Nanobody substitutions against a bacterial Rieske protein

The target is a bacterial Rieske 2Fe-2S domain-containing protein.

Target sequence: MTEYKKVCPASEIPEGEAVRVEVDGVPVALVRTEGEIYACHDVCTHEEVPLSEGDIEGTTIECWLHGSCFDLLTGQPTSLPATEPVAIYPVKIDGDDVLVAVDDKKG

Starting nanobody, numbered sequentially along the chain: EVQLVESGGGLVQAGGSLRLSCVASGITIEDYVMAWYRQPPGNERDWVATIRDDRTRYADSVKGRFTVSRDNAKNTLYLQMNSLEPEDTATYYCWDNPRMIWGQGTLVTVSS

Here is the predicted structure of the unmutated complex.
Amino acid sequence: MTEYKKVCPASEIPEGEAVRVEVDGVPVALVRTEGEIYACHDVCTHEEVPLSEGDIEGTTIECWLHGSCFDLLTGQPTSLPATEPVAIYPVKIDGDDVLVAVDDKKG
Amino acid sequence: EVQLVESGGGLVQAGGSLRLSCVASGITIEDYVMAWYRQPPGNERDWVATIRDDRTRYADSVKGRFTVSRDNAKNTLYLQMNSLEPEDTATYYCWDNPRMIWGQGTLVTVSS
């Protein structure tokens, strides 16, 4: 059962920008791009810097430190040096509320 | 507990087709990014295809030949594989993001 939690208003996420939130202790980057909101883990898999501080182009987010890019649809790295996918979390919008489900890794 | 169970693998001649299934339990696959990976004998696991909502992505090596889909009512992910080549021989795994949990895999052997 997917457990969504309210994390912030959708109006606080401007187009082309990322916002860092914490959901049950998990750092999440909320990204609005091309009219859609995505949620990914806010730590680059290469160097562990916040992805929310990176540049957004289309559905791609680029880590600022070494330029690793990730596809927000799939979590797959699209450029080196990252080789491991980033976690992608379920997102839905209820009115002006952004809801995110961080996974069941906590057991 | 989350479990992913792949089936539908087997022996098929080059040029043939095969449809793989992955039945999920403990998650609602409609909510998640779901993917297929494959591991050729003696090699690393490679990403094959991903589905999120109505949008799909494919590795270049399978683009145009493979189609990922799902049936949300059956909580089942599919991979339709057409125009199979010997290089497609691998164990195919169902996978979810963000938990990054693997199924047991289903073996596909493509003979020339």

Every structure and binding change described here is a computational prediction, not an observation.

The first trial makes D31E in the binder's CDR1, where Asp31 hydrogen-bonds to the target's Thr2 and rests against Thr2 and Pro90. The variant is likely on par with the starting design, which is retained. Glu31 keeps the Thr2 interactions but loses Pro90, suggesting that either acid serves about equally well.

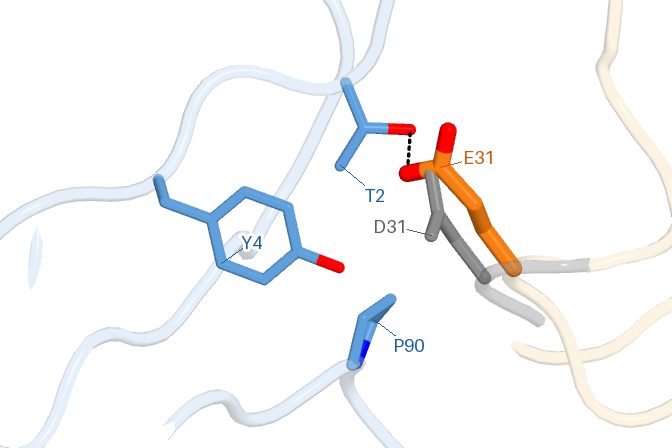
D31E near the target's Thr2, Tyr4 and Pro90, with the old side chain gray, the new one orange and target residues blue. Throughout, dashed lines are the polar contacts of just the one model drawn; the text follows the consensus of the predictions, so the two can differ.

Trial 2 makes R57M in CDR2. Arg57 forms a salt bridge with the target's Asp71 and lies against Leu73 and Thr74. Predicted binding suffers, and Arg57 stays. The variant has no reliable placement on the target. Flexible methionine may give up the charge pairing without offering enough in return.

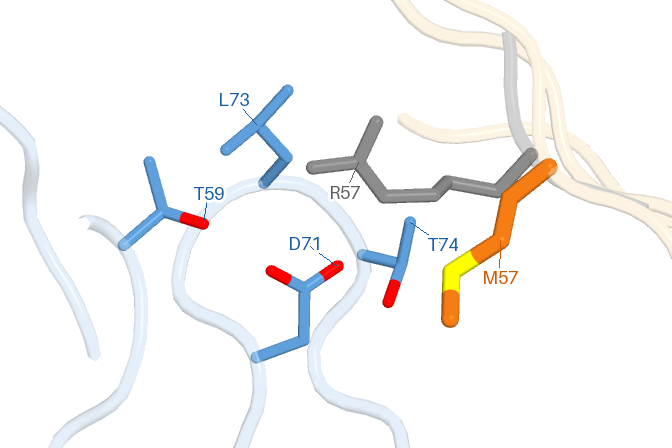
R57M near the target's Asp71, Leu73 and Thr74.

Trial 3 combines D31H and R57F with R99P and M100Q in CDR3. Asp31 and Arg57 have the contacts just described. Arg99 touches the target's Asp103 and pairs with Asp104, while Met100 lies on Pro85 and Ala87. With these substitutions, the binder is expected to bind much more tightly, and all four enter the best design so far.

The binder shifts on the target. His31 only grazes Asp104, Phe57 covers Leu73 and Thr74, Pro99 meets Asp103 and Lys105, and Gln100 keeps Ala87. The binder's Glu30 gains a hydrogen bond to Thr2, Arg52 gains one to the Leu73 backbone, and Tyr37 reaches Pro85. Hydrogen bonds to the target's Gln76 and Tyr38 disappear, as does the binder's Val33 contact with Thr74. An aromatic ring may suit the leucine surface, and proline may stiffen CDR3, but no single substitution can take the credit. The salt bridges of the old arginines are evidently dispensable in this combination.

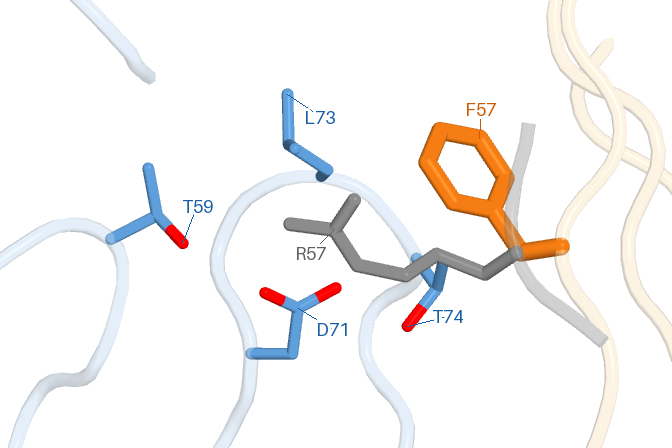
R57F near the target's Asp71, Leu73 and Thr74.

Trial 4 makes G26L, Y32D, R52K and D96S. In CDR1, Gly26 has no lasting contact and Tyr32 grazes the target's Asp104. Arg52 in CDR2 rests on Leu73 and hydrogen-bonds to its backbone, and Asp96 in CDR3 forms a salt bridge with Lys105. Computationally, this binder compares very unfavorably with the best design so far and is dropped. No dependable complex emerges. Losing the Lys105 pairing and adding an acid near Asp104 could both contribute.

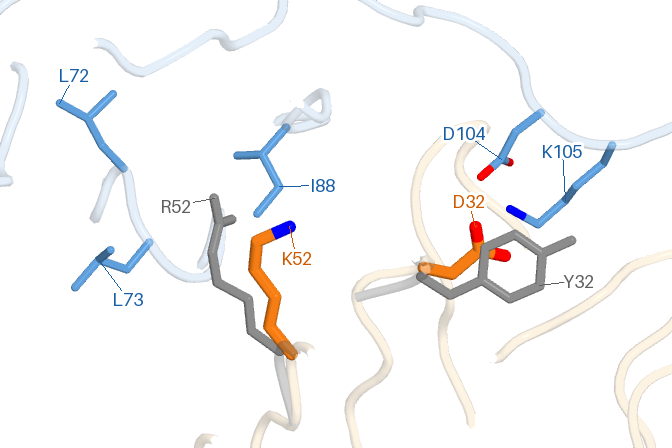
R52K and Y32D laid onto the earlier design's pose, near the target's Leu73, Ile88 and Asp104.

Trial 5 makes I27R, E30G, R52I and N97K. Ile27 in CDR1 brushes the target's Lys105 and Lys106, Glu30 bonds to Thr2, and Arg52 holds Leu73. Asn97 in CDR3 sits on Ala87 and Ile88, hydrogen-bonding to the Ile88 backbone. Introduce these and the prediction is a steep decline in binding, so none is kept. The binding position becomes uncertain. Several hydrogen-bonding side chains are replaced together, which leaves the cause unresolved.

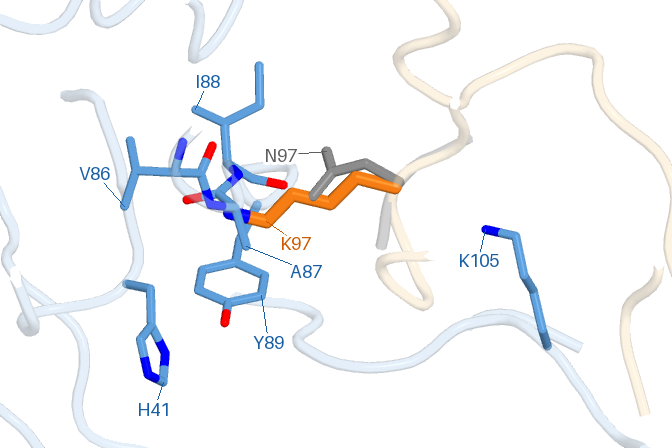
N97K laid onto the earlier design's pose, near the target's Ala87, Ile88 and Tyr89.

Trial 6 makes P98A in CDR3. Pro98 nestles against the target's Tyr89, Pro90 and Val102, and its backbone hydrogen-bonds to Lys105. The variant is likely a much poorer binder than the best design so far, and Pro98 remains. Ala98 touches only Asp103, while the binder's Pro99 loses Asp103 and its Ile101 loses Lys105. The proline ring probably both fills a hydrophobic patch and holds the loop in shape.

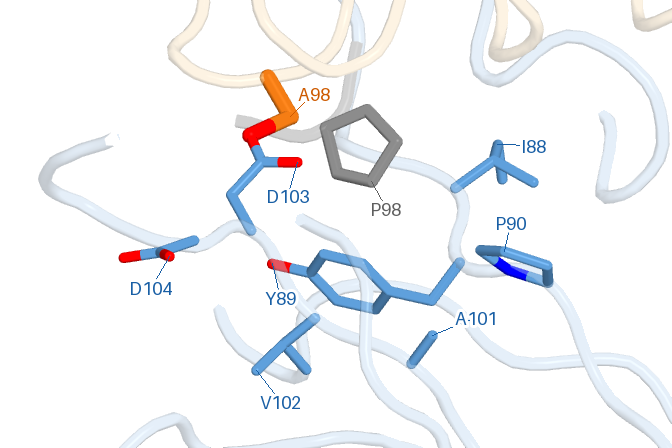
P98A near the target's Tyr89, Pro90, Val102 and Asp103.

Trial 7 makes G26D, R52N, W95S and I101A. Gly26 has no regular partner and Arg52 holds the target's Leu73. In CDR3, Trp95 lies on Pro85 and Ile101 on Lys105. Predicted binding suffers badly, and the set is discarded. The variant finds no convincing pose. Shrinking the side chains at 52, 95 and 101 plausibly strips away packing surface, though their separate effects are unknown.

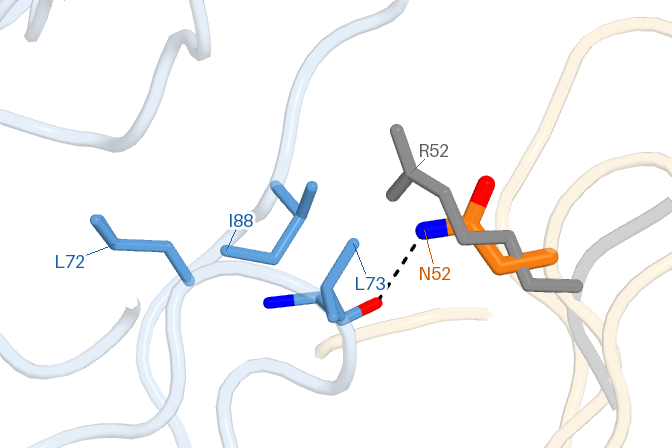
R52N near the target's Leu72, Leu73 and Ile88.

Trial 8 makes Q100E, where the binder's Gln100 rests on the target's Ala87. With Q100E, the binder is expected to bind far less tightly, so glutamine stays. Glu100 merely skims Pro85. The binder also loses the Asp96 salt bridge and the Pro98 backbone bond to Lys105, along with Asn97's packing on Ile88. Glutamate and glutamine are nearly the same size, so the likely trouble is a charge beside a nonpolar surface, unsettling the whole loop.

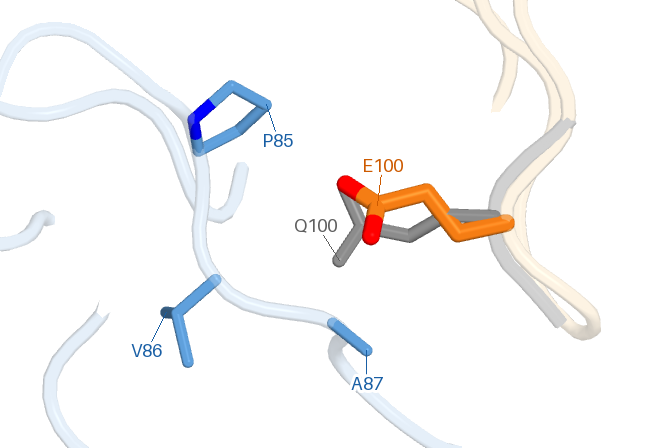
Q100E near the target's Pro85, Val86 and Ala87.

Trial 9 makes G26N, Y32W, F57Y and D96G. Gly26 makes no consistent contact, Tyr32 grazes the target's Asp104, Phe57 covers Leu73 and Thr74, and Asp96 pairs with Lys105. In the computation, this binder falls far short of the best design so far and is set aside. Its placement is unreliable. The lost salt bridge is one suspect, and the two aromatic swaps cannot be judged separately.

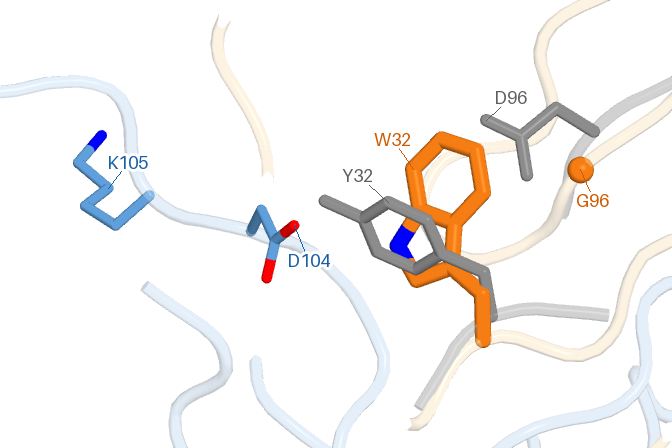
Y32W and D96G near the target's Asp104 and Lys105.

Trial 10 makes N97K alone, replacing the asparagine that lies on the target's Ala87 and Ile88 and bonds to the Ile88 backbone. The predicted result is a sharp decline in binding, and Asn97 is retained. No credible complex forms. A short amide can pair with backbone at close quarters, where a long, charged lysine probably cannot fit. This substitution could by itself account for trial 5.

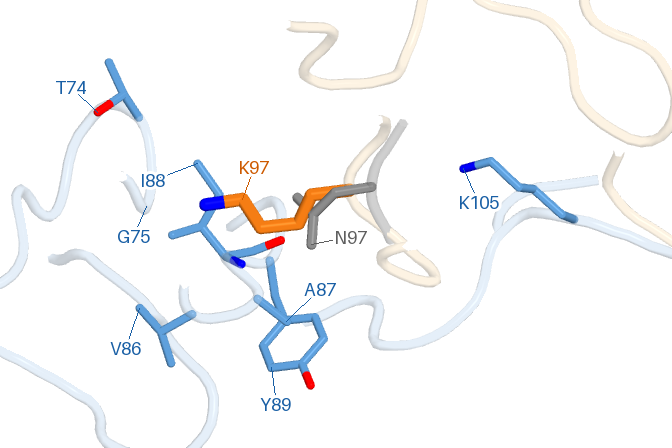
N97K laid onto the earlier design's pose, near the target's Val86, Ala87 and Ile88.

Trial 11 makes I27L, Y32E, V33I and W95R. Ile27 brushes the target's Lys105 and Lys106, Tyr32 grazes Asp104, Val33 in CDR1 touches Ile88, and Trp95 lies on Pro85. This is likely a far poorer binder than the best design so far, and it is not kept. There is no trustworthy pose to inspect. Replacing two aromatic rings with charged groups seems more disruptive than the conservative swaps, but the trial does not separate them.

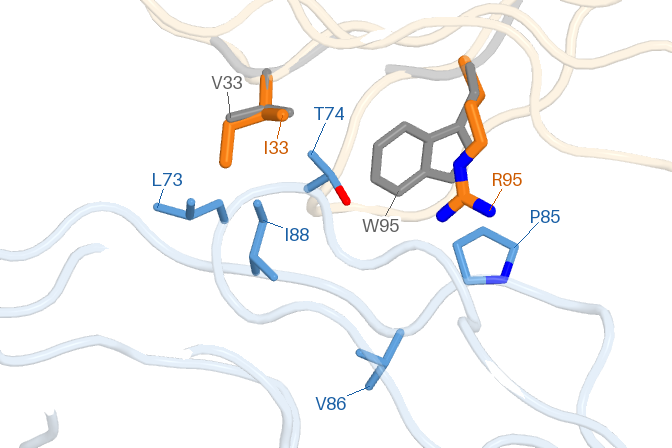
W95R and V33I laid onto the earlier design's pose, near the target's Pro85 and Ile88.

Trial 12 makes D96G alone, removing the side chain that touches and pairs with the target's Lys105. Modelled binding suffers heavily, so Asp96 stays. The binder no longer docks convincingly. Glycine removes the charge and loosens the backbone, either of which might disorganize CDR3. That could be enough to explain trial 9.

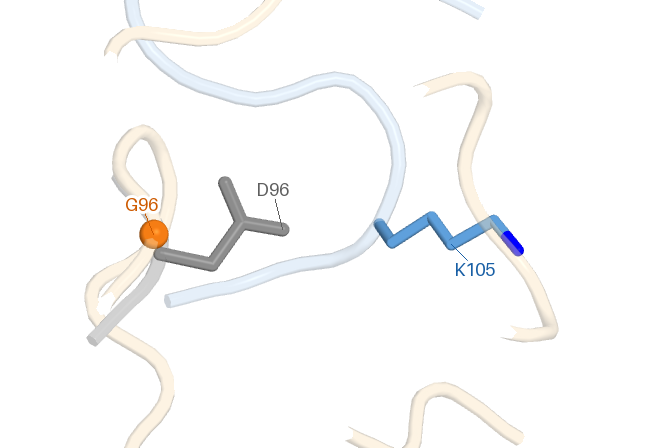
D96G near the target's Lys105.

Trial 13 makes D96E, again replacing the binder's partner for the target's Lys105. The binder is expected to bind less tightly, and the substitution is dropped. Glu96 holds no steady contact, the binder's Ile101 loses Lys105, and its Glu30 comes close to the like-charged Asp104. Negative charge alone appears insufficient, since one extra methylene seems to misplace the carboxylate.

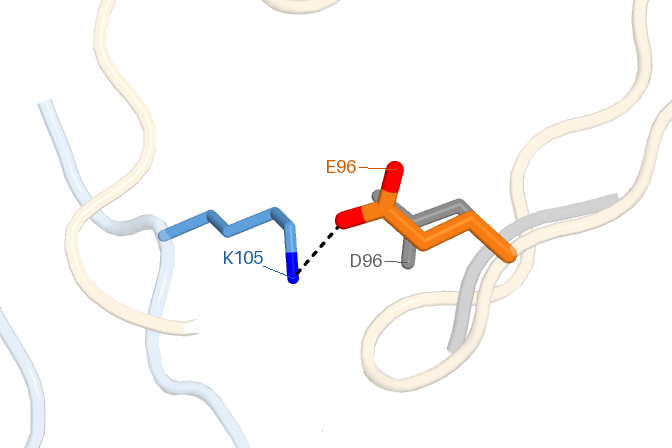
D96E near the target's Lys105.

Trial 14 makes Y32F, removing the hydroxyl from a tyrosine that only grazes the target's Asp104. Computationally, this binder compares favorably with the best design so far and replaces it. Phe32 settles against Ile88, Tyr89 and Pro90, and its backbone hydrogen-bonds to Asp104, although the binder's Pro99 loses Lys105. Without a polar tip to accommodate, the ring probably sits more easily on this hydrophobic patch.

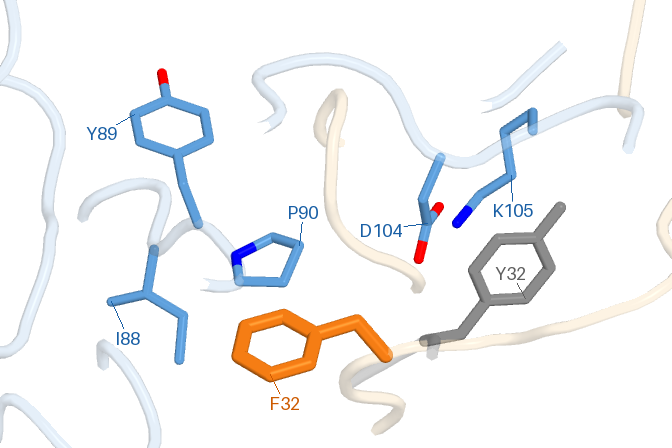
Y32F near the target's Ile88, Tyr89, Pro90 and Asp104.

Trial 15 makes P98M. Pro98 now touches the target's Tyr89, Pro90, Val102 and Asp104, with backbone hydrogen bonds to Asp104 and Lys105. Introduce P98M and the prediction is a large decline in binding, so proline is kept. Met98 still reaches Tyr89, Pro90 and Val102 and adds Asp103, but the backbone bonds vanish. So do the Phe32 bond to Asp104, the Asp96 salt bridge and Asn97's packing on Ala87. Together with P98A, this suggests that hydrophobic contact cannot replace the backbone shape that proline imposes.

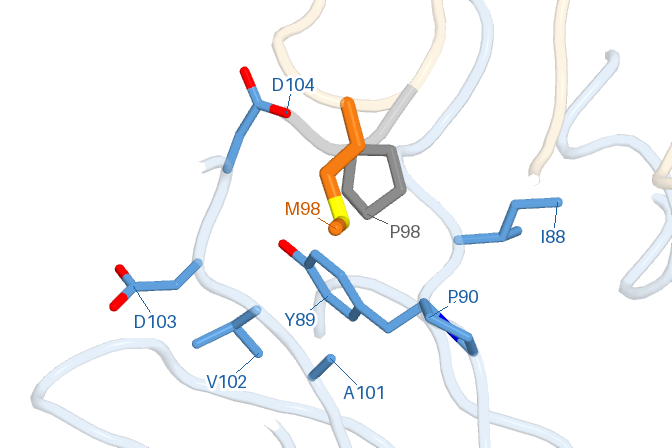
P98M near the target's Tyr89, Pro90, Val102 and Asp104.

Trial 16 makes I27K, R55F, D96N and N97R. Ile27 brushes the target's Lys106, and Arg55 in CDR2 brushes Leu73. Asp96 pairs with Lys105, and Asn97 holds Ala87 and Ile88. The variant is likely a much poorer binder than the best design so far and is discarded. Its pose is undetermined. The changes at 96 and 97 are the natural suspects, given how the single substitutions there fared.

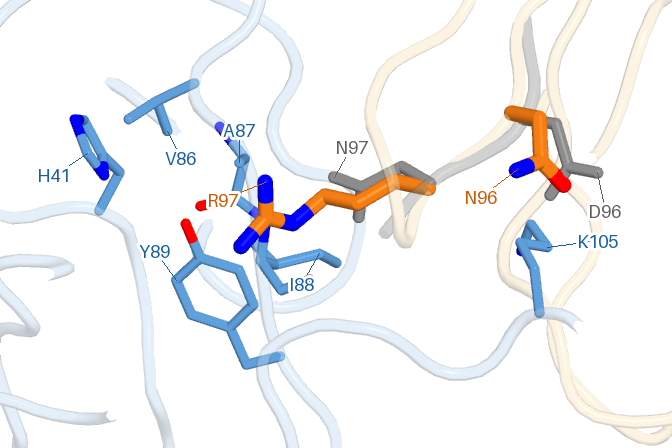
N97R and D96N laid onto the earlier design's pose, near the target's Ala87, Ile88 and Lys105.

Trial 17 makes E30S in CDR1, where Glu30 now only skims the target's Asp104. Predicted binding improves, and the substitution is carried forward. Ser30 hydrogen-bonds to Asp104, and the binder's Ile27 and Pro99 both gain contact with Lys105, though the Phe32 backbone bond to Asp104 is lost. Serine probably helps by putting a small hydrogen-bond donor where one acid faced another.

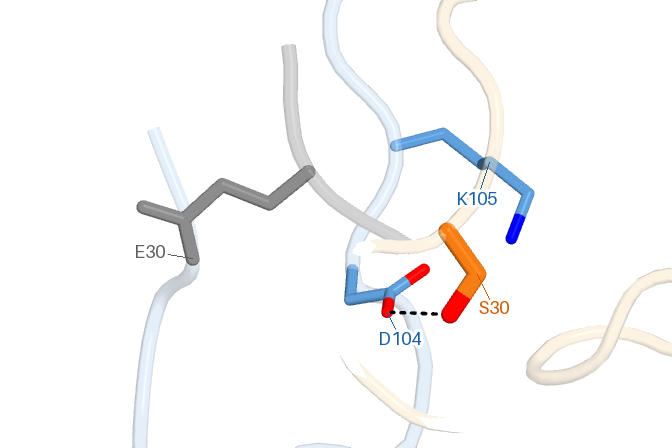
E30S near the target's Asp104 and Lys105, with the old binder laid onto the new pose.

The best design overall carries E30S, D31H, Y32F, R57F, R99P and M100Q. It has a confidently modelled interface and is predicted to bind far better than the starting nanobody.

Final sequence: EVQLVESGGGLVQAGGSLRLSCVASGITISHFVMAWYRQPPGNERDWVATIRDDRTFYADSVKGRFTVSRDNAKNTLYLQMNSLEPEDTATYYCWDNPPQIWGQGTLVTVSS

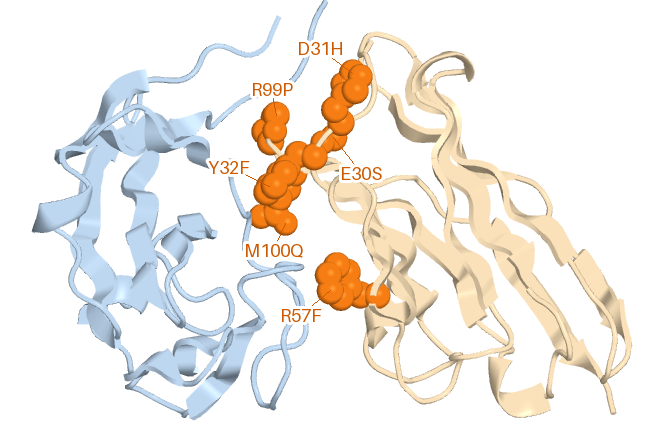
The whole final complex, with the target pale blue, the binder pale orange and side chains that differ from the start as orange spheres.

The predictions favor a binder whose CDR3 fits closely along the target's Ala87 to Pro90 and Val102 to Lys105. The clearest preferences are aspartate at binder position 96 to pair with Lys105, asparagine at 97 to bond to the Ile88 backbone, proline at 98 against Tyr89, Pro90 and Val102, and a neutral residue such as glutamine at 100 over Ala87. In CDR1, they favor phenylalanine at 32 on the hydrophobic patch around Ile88, and a small donor such as serine at 30 facing Asp104.

Other contacts are less well isolated. The binder's Arg52 and Phe57 hold the target's Leu73, and Phe57 and Thr50 cover Thr74. Its Tyr37, Trp95 and Trp102 surround Pro85, while Pro99 meets Asp103 and Lys105.

The predictions argue against shortening or lengthening Asp96, placing lysine at 97, replacing Pro98, or putting an acid at 100 or at 30. Methionine at 57 is also disfavored relative to arginine. Above all, they favor preserving the shape of CDR3, where even a small substitution can undo the contacts of its neighbors.